Fitting a small binder to the helices of bacteriohemerythrin

A tyrosine sits in the middle of a helical patch on bacteriohemerythrin, offering a partner both an aromatic ring to lean on and a hydroxyl group for hydrogen bonding. This protein, from a Gammaproteobacteria bacterium, is our target, and our starting design is a minibinder of 66 residues. Every structure here is computed, as is the direction of every change in binding, and none of it has been checked by measurement.

The target sequence: MERVVWDEGRFSVGDAIMDSQHSSIIYMINDLVSATEDSAEQEVRFALSSLNQYAVSHLLTEEELLKDRGYPELESHKVLHREYSEKISQFMSEQIIDKGTVLTFLVNWWSQHILVEDMAYKEFIRNK

The starting binder: RKLILFRLGEAKAKEAAILKKQMGPTGEADAFAERQKQEIVDKYKQLFDSEEDVQEFIDMLEDILQ

Modelled complex:
Amino acid sequence: MERVVWDEGRFSVGDAIMDSQHSSIIYMINDLVSATEDSAEQEVRFALSSLNQYAVSHLLTEEELLKDRGYPELESHKVLHREYSEKISQFMSEQIIDKGTVLTFLVNWWSQHILVEDMAYKEFIRNK
Amino acid sequence: RKLILFRLGEAKAKEAAILKKQMGPTGEADAFAERQKQEIVDKYKQLFDSEEDVQEFIDMLEDILQ
């Protein structure tokens, strides 16, 4: 599984709090990728639950930022956030979590979301 | 377990440090940082296996919020 390499030049969305939260999430994902081989099921659940609580809080904070700035595509952005939350809930509801599938999802979703979907609002919040 | 807890504390302390800096060098900013540190400690302290890990965690938070 490939790690995501955080780079402020590539990942910055123009807001210091959002960038800090984004980097923290990426670091947590990378830690999980490194630790998957022999981890007990309950330790995996603890780590994923912890990351998810932080991630959900971040997504809500991001939505408030975009709302306060009047971002025109806020509602479509919130749909993406809801789909993420629903998918994670589905993974966490399994009796045994498929670690490889969850980690692949996390790496791909967060990389694409930050670099494409969140980057789309960077120009807008820069002008306000 | 220990690694994720350190990451969560680090994440929250870094957010608080950004906010502290935005408030400027004031007694209010210092009080805010101290409250944030204590809230983070209270949230995670009992999840650690040892007092040594708790102290290492606290030291990390203080360094970030300095």
């Amino acid at each position: 599984m490939e790690r995501v390499v955080w780079d402020e030049g590539r990942f910055s969305v123009g807001d210091a709090i959002m960038d800090s939260q984004h980097s923290s999430i990426i670091y947590m994902i990378n830690d999980l990728v490194s630790a998957t081989e022999d981890s007990a099921e309950q330790e995996v659940r603890f780590a994923l639950s912890s990351l998810n609580q932080y991630a959900v809080s971040h997504l809500l904070t991001e939505e408030e930022l975009l709302k306060d700035r009047g971002y025109p595509e806020l509602e479509s952005h919130k749909v993406l956030h809801r789909e993420y939350s629903e998918k994670i809930s589905q993974f966490m509801s399994e009796q045994i979590i498929d670690k490889g599938t969850v980690l692949t999802f996390l790496v791909n979703w967060w990389s694409q979301h930050i670099l494409v979907e969140d980057m789309a609002y960077k120009e807008f919040i820069r002008n306000k | 377990r220990k690694l994720i807890l350190f990451r969560l504390g680090e994440a929250k302390a870094k957010e608080a440090a950004i906010l502290k800096k935005q408030m400027g060098p004031t007694g209010e900013a210092d009080a805010f940082a101290e409250r944030q540190k204590q809230e983070i400690v209270d949230k995670y302290k009992q999840l650690f296996d040892s007092e040594e890990d708790v102290q290492e965690f606290i030291d990390m938070l203080e360094d970030i919020l300095q």

The tyrosine is the target's Y54, and the binder lays its first helix across the patch around it. At one end, binder residues R1, I4 and L5 gather on the target's F46, with R1 also forming a salt bridge to the target's E43. In the middle, the binder's R7 pairs with the target's D31, while L8, A11 and E15 of the binder meet Y54. At the far end, the binder's I18 and L19 rest on the target's I17.

In each trial, a script edits the best design so far, which we call the baseline, and the result is compared with it. Edits always refer to binder positions.

What does L8Q do in the middle of the interface? The predicted effect is positive, and this design becomes the baseline. Leucine lies against the target's M28 and Y54. Glutamine stays against M28, trades Y54 for the target's S50 and makes a hydrogen bond to that serine's backbone. Nearby, the binder's I4 loses touch with M28, and its R7 stops packing against the target's D31 while keeping the salt bridge. The likely lesson is that this spot suits a side chain with a nonpolar stem and a polar tip, and that the new hydrogen bond outweighs the lost packing.

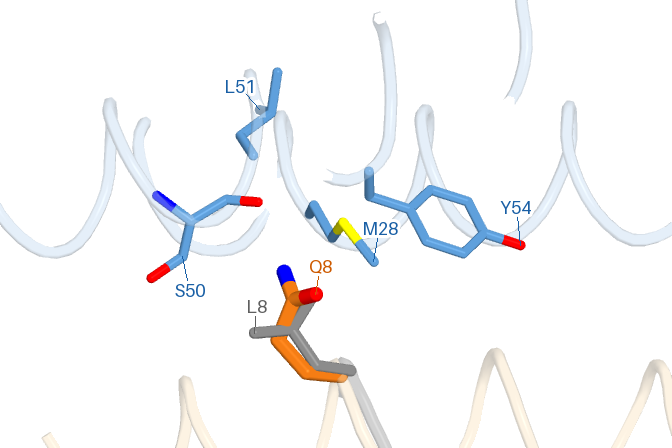
L8Q with the old side chain in gray, the new one in orange, and the target's M28, S50, L51 and Y54 in blue. In every panel, a dashed line is a polar contact in that particular model; some don't hold up in repeat predictions, and the text doesn't count them.

How does the design respond to E15V? It is a much poorer predicted binder, so the glutamate stays. The binder's E15 lies against the target's Q21 and hydrogen bonds to both Q21 and Y54. Valine is short, branched and unable to make either bond, and the variant has no reliable placement on the target. This suggests that those polar links help fix the position of the whole helix.

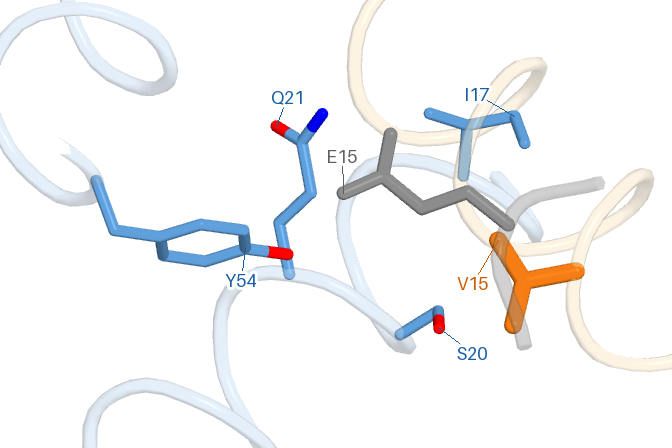
E15V, laid onto the baseline's pose, with the target's I17, S20, Q21 and Y54.

What happens when L3R/I4V/T26N arrive together? The modelled interaction gets stronger, and all three edits pass into the new baseline. Arginine at position 3 lies against the target's D31, as leucine did. Valine at position 4 keeps isoleucine's partners, the target's F46 and A47. Position 26, in a binder loop, has no lasting contact with the target before or after. A positive charge near an aspartate is plausible chemistry, though no salt bridge appears, and a smaller side chain might sit more easily by F46. The contacts do not settle it, and no single edit can take the credit.

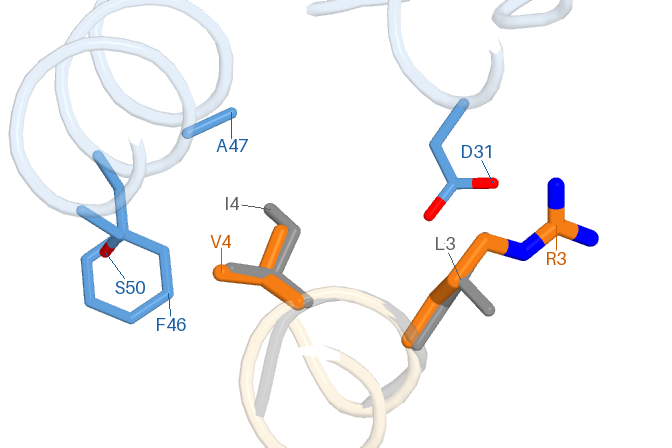
I4V and L3R alongside the target's D31, F46, A47 and S50.

Does K12H change anything? The predicted binding is about the same, and the baseline keeps its lysine. That lysine, on the binder's first helix, has no consistent partner on the target, whereas histidine brings its ring against the target's Y54. Ring against ring can be a favorable arrangement, but an added contact does not necessarily add predicted strength.

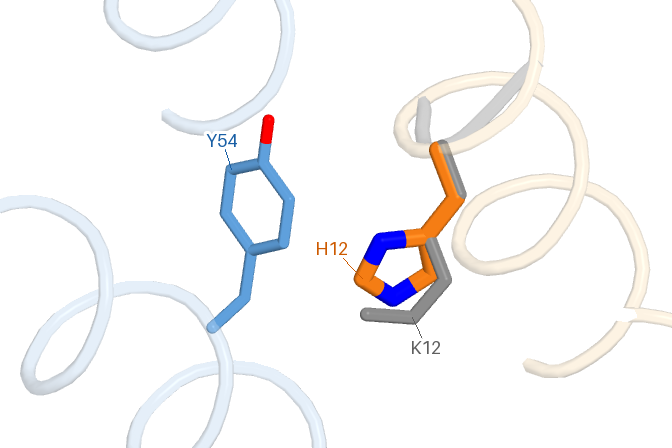
K12H next to the target's Y54.

What about L19R, at the far end of the contact strip? The predicted effect is neutral, and the edit is not kept. Leucine rests on the target's I17, and so does arginine. Arginine has a hydrocarbon stem that can lie on a nonpolar neighbor while its charged end stays in water, which may be why the swap passes so quietly.

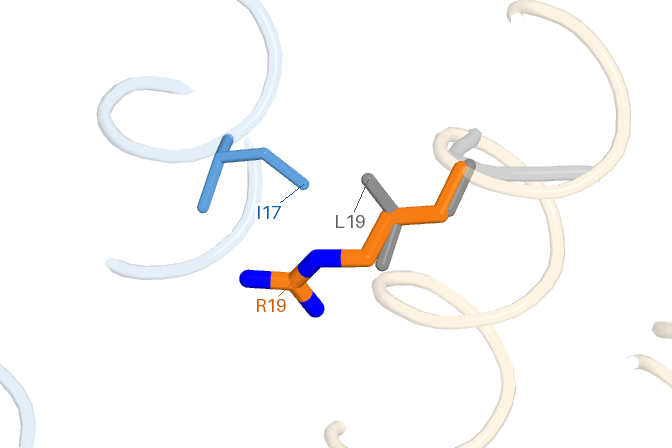
L19R beside the target's I17.

And one position earlier, what does I18Y do? The modelled interaction gets much weaker, and isoleucine remains. Both side chains sit against the target's A16 and I17, so the identity of the partners does not explain the loss. One possibility is that a long, flat ring with a polar tip fits this small nonpolar surface less well than a compact aliphatic group does.

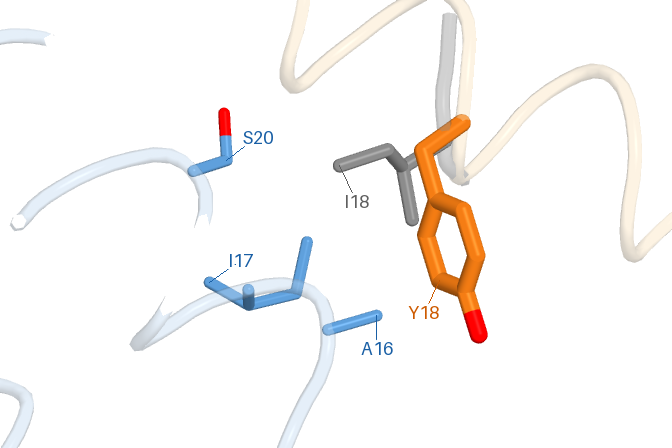
I18Y with the target's A16, I17 and S20.

How does L19M compare with the baseline? It is an equally good predicted binder, or close to it, so the baseline stands. Methionine takes over leucine's contact with the target's I17. The two are similar in size and both nonpolar, and trading a branched chain for a flexible one seems to matter little here.

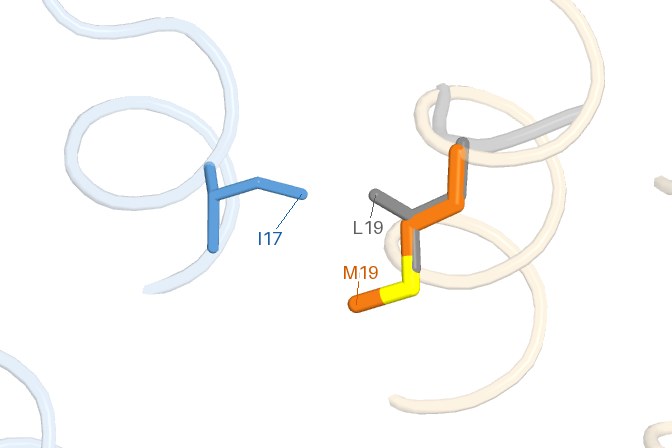
L19M and the target's I17.

What follows from reversing a charge with E15K? The predicted effect is strongly negative, and the edit is dropped. The glutamate's hydrogen bonds to the target's Q21 and Y54 disappear, and lysine only grazes the target's I17, S20 and Q21. Glutamate accepts hydrogen bonds, while the lysine side chain can only donate them. Taken with the valine result, this suggests that neither a nonpolar group nor length and polarity alone will do, and that the site favors a well-placed acceptor.

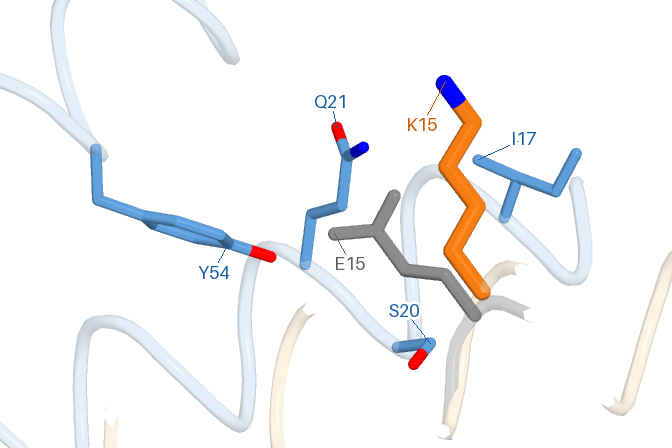
E15K among the target's I17, S20, Q21 and Y54.

What comes of R1A, at the binder's very tip? The result is a better predicted binder and becomes the baseline. In the starting design this arginine formed a salt bridge with the target's E43, but in the design being edited it only lies against the target's F46. Alanine preserves that contact with a single methyl group. A long, charged side chain without a steady partner may be more burden than help beside an aromatic ring, although the contacts alone do not show why alanine does better.

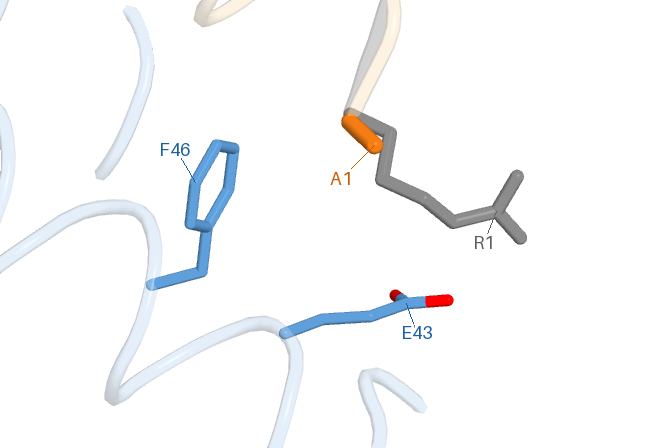
R1A near the target's E43 and F46.

How does A11L play out in the center of the helix? The modelled interaction becomes far weaker, so alanine is retained. The binder's A11 sits directly against the target's Y54, and with leucine there the binder no longer has a dependable pose. Alanine lets helices approach each other closely. The likely reading is that leucine has no room, and that its bulk holds the binder away from its other partners.

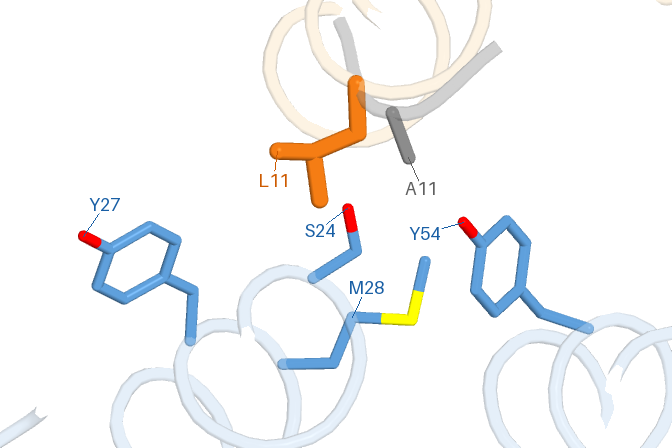
A11L with the target's S24, Y27, M28 and Y54.

What does the small, polar replacement L19N do? Predicted binding hardly moves, and leucine stays. Asparagine only brushes the target's I17, where leucine rests against it. Since most of that contact can go without a clear cost, it probably contributes little.

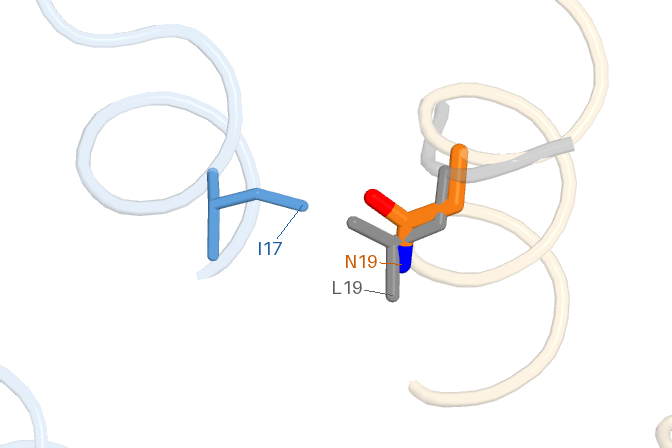
L19N close to the target's I17.

Where does R7Y leave the design? It is a poorer predicted binder, and the baseline is unchanged. The binder's R7 lays its stem along the target's Y27 and M28 and ends in a salt bridge with the target's D31. Tyrosine still meets Y27 and also lies against D31, but the M28 contact and the salt bridge are gone. Arginine appears to suit this spot because it serves a nonpolar surface and a negative charge at once.

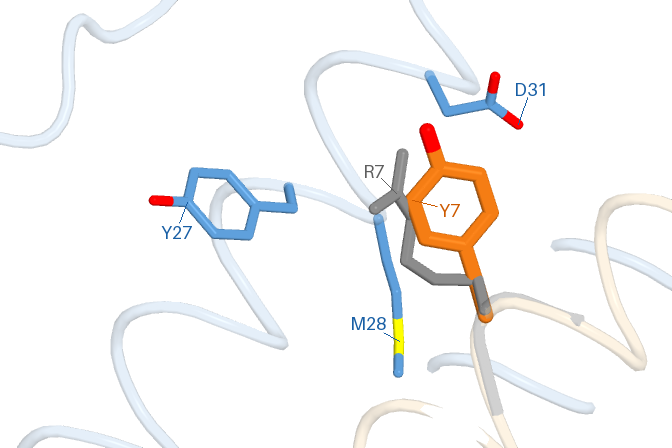
R7Y facing the target's Y27, M28 and D31.

Does L19K shift the balance? The modelled interaction is essentially unchanged, and the edit is left behind. Lysine, like leucine, lies against the target's I17, presumably through its carbon chain. As with arginine, a positive charge at this edge of the interface brings no evident gain or penalty.

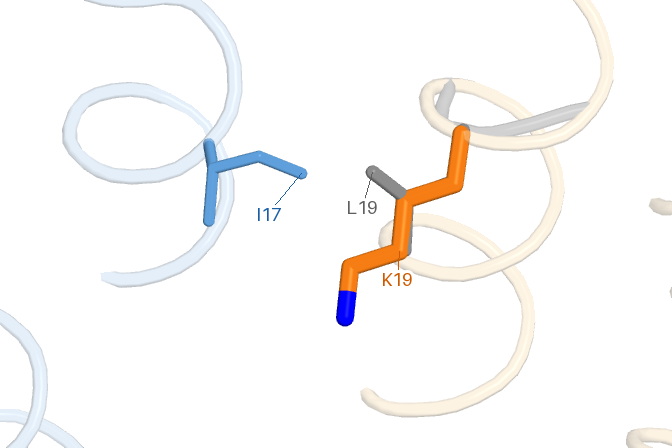
L19K by the target's I17.

What happens with A1R/R3L/V4I, which restores the starting residues at these positions? The predicted effect is negative by a wide margin, and none of the edits is kept. Arginine at position 1 meets the target's F46 as alanine does, and isoleucine at position 4 meets the target's F46 and A47 as valine does. Leucine at position 3 does not hold on to the target's D31. The result agrees with the earlier gain from R1A and may reflect crowding around F46, but the contacts change little and the loss cannot be divided among the three edits.

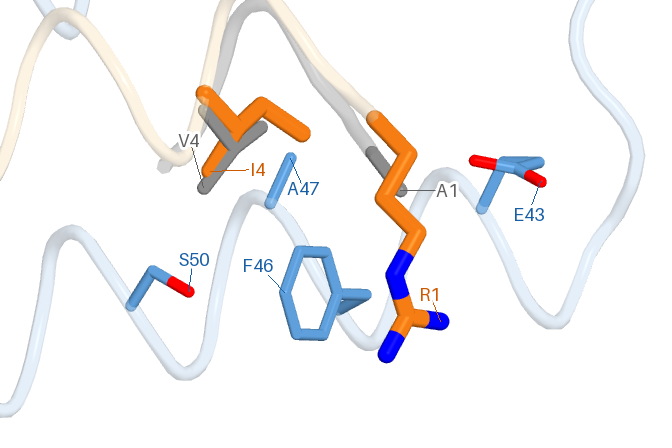
V4I and A1R with the target's E43, F46, A47 and S50.

How does V4E/E15D/I18V fare, with edits spread along the helix? This is a far poorer predicted binder, and the baseline holds. No trustworthy pose emerges, so we can reason only from the old contacts. V4E puts a charge where valine meets the target's nonpolar F46 and A47. E15D keeps the acid but shortens its reach toward the target's Q21 and Y54. I18V trims the side chain that covers the target's A16 and I17. Any of these could hurt, and the trial does not separate them.

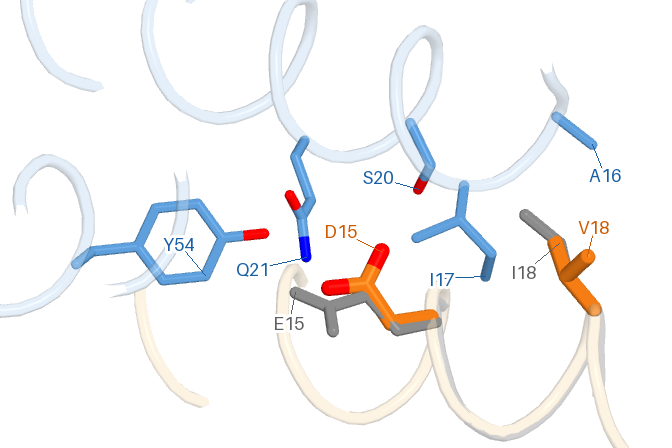
E15D and I18V, laid onto the baseline's pose, with the target's A16, I17, S20, Q21 and Y54.

What is the effect of R3A on its own? The predicted effect is neutral, and arginine remains in the baseline. The binder's R3 lies against the target's D31, while alanine makes no lasting contact. That contact therefore looks dispensable, which cautions against crediting it for the earlier gain from L3R/I4V/T26N.

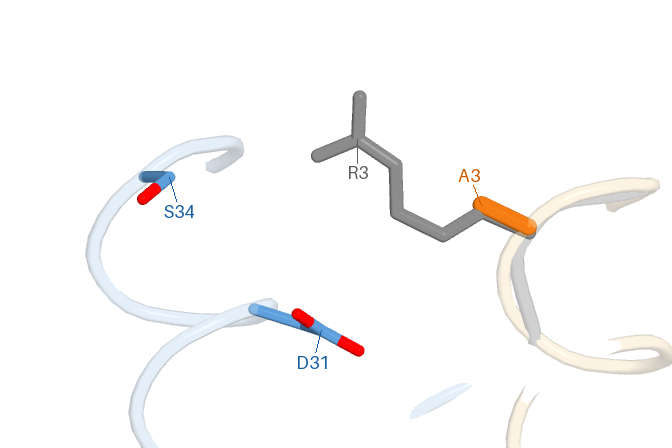
R3A near the target's D31 and S34.

What does the combination A1W/R7K/A11I produce? The modelled interaction weakens sharply, and the edits are discarded. The variant has no reliable pose. Tryptophan adds a large ring where alanine meets the target's F46. Lysine keeps the charge that pairs with the target's D31, but lacks arginine's broad, flat tip. Isoleucine adds bulk against the target's Y54. That last change echoes A11L and is a reasonable suspect, though its share of the loss is unknown.

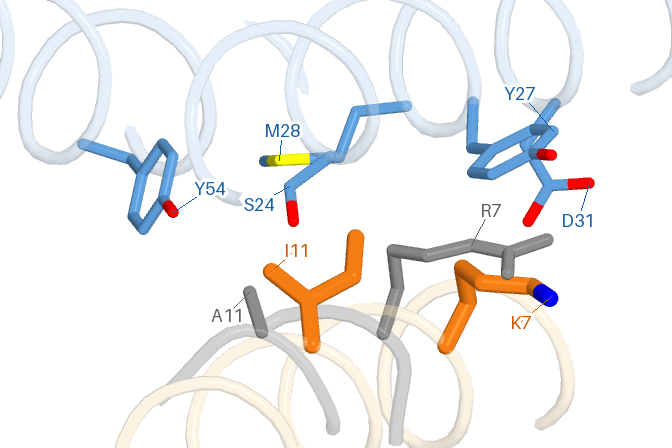
A11I and R7K with the target's S24, Y27, M28, D31 and Y54.

What about K14L, along the flank of the helix? The predicted effect is strongly negative, so lysine stays. The binder's K14 only skims the target's S20 and Y27, yet with leucine the binder has no convincing placement. Such faint contacts do not explain so large a loss. Lysine's charge or flexibility may matter at this edge, but that is conjecture.

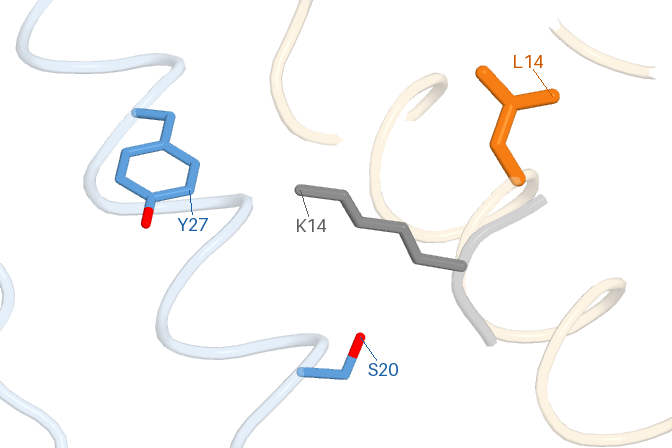
K14L, laid onto the baseline's pose, with the target's S20 and Y27.

And what does a negative charge do in L19D? The modelled interaction stays about level, and the baseline is kept. Aspartate, like asparagine, makes only glancing contact with the target's I17 in place of leucine's fuller one. With nonpolar, polar, positive and negative side chains all giving similar results, this position appears to ask very little.

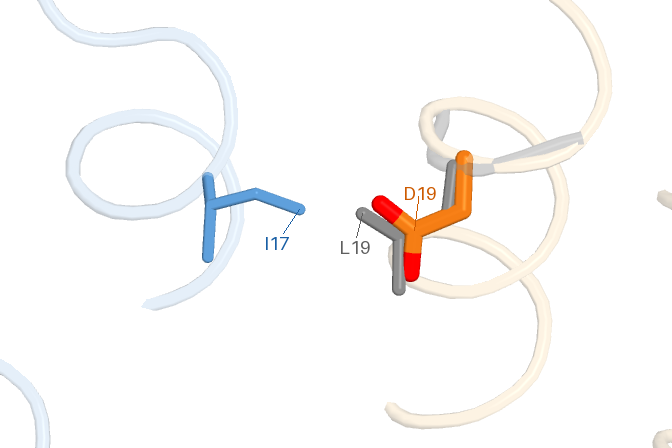
L19D opposite the target's I17.

The best design overall is the one reached with R1A, and it carries R1A/L3R/I4V/L8Q/T26N relative to the start. It is a far better predicted binder than the starting design, and its interface is modelled with confidence.

The final binder: AKRVLFRQGEAKAKEAAILKKQMGPNGEADAFAERQKQEIVDKYKQLFDSEEDVQEFIDMLEDILQ

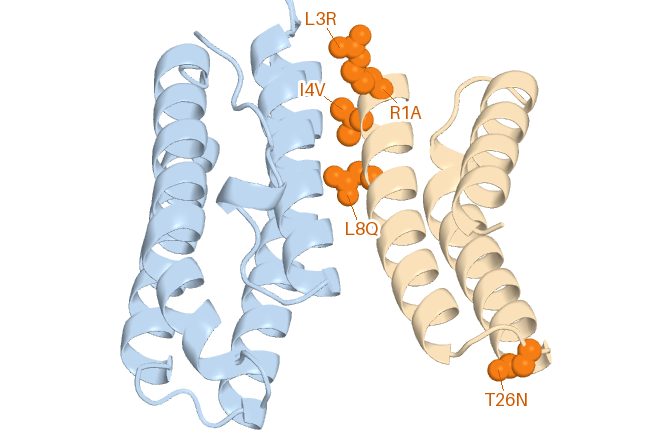
The whole final complex, with the target in pale blue, the binder in pale orange and the side chains that differ from the start as orange spheres.

The predictions favor a helix that fits closely against this target, with polar groups at particular spots. In the center, they favor a small alanine at binder position 11 against the target's Y54, and a glutamate at 15 that hydrogen bonds to the target's Q21 and Y54. They favor glutamine at 8, reaching past the target's M28 to the backbone of its S50, and arginine at 7, running along the target's Y27 and M28 to D31.

At the ends, the predictions favor modest nonpolar side chains. The binder's A1, V4 and L5 surround the target's F46, though only the alanine was tested alone, and the binder's I18 covers the target's A16 and I17. Binder position 19 accepts every replacement tried, while histidine at 12 and alanine at 3 make little difference. The changes the predictions argue against are extra bulk at 11, tyrosine at 7 or 18, leucine in place of the lysine at 14, and giving up the glutamate's hydrogen bonds at 15.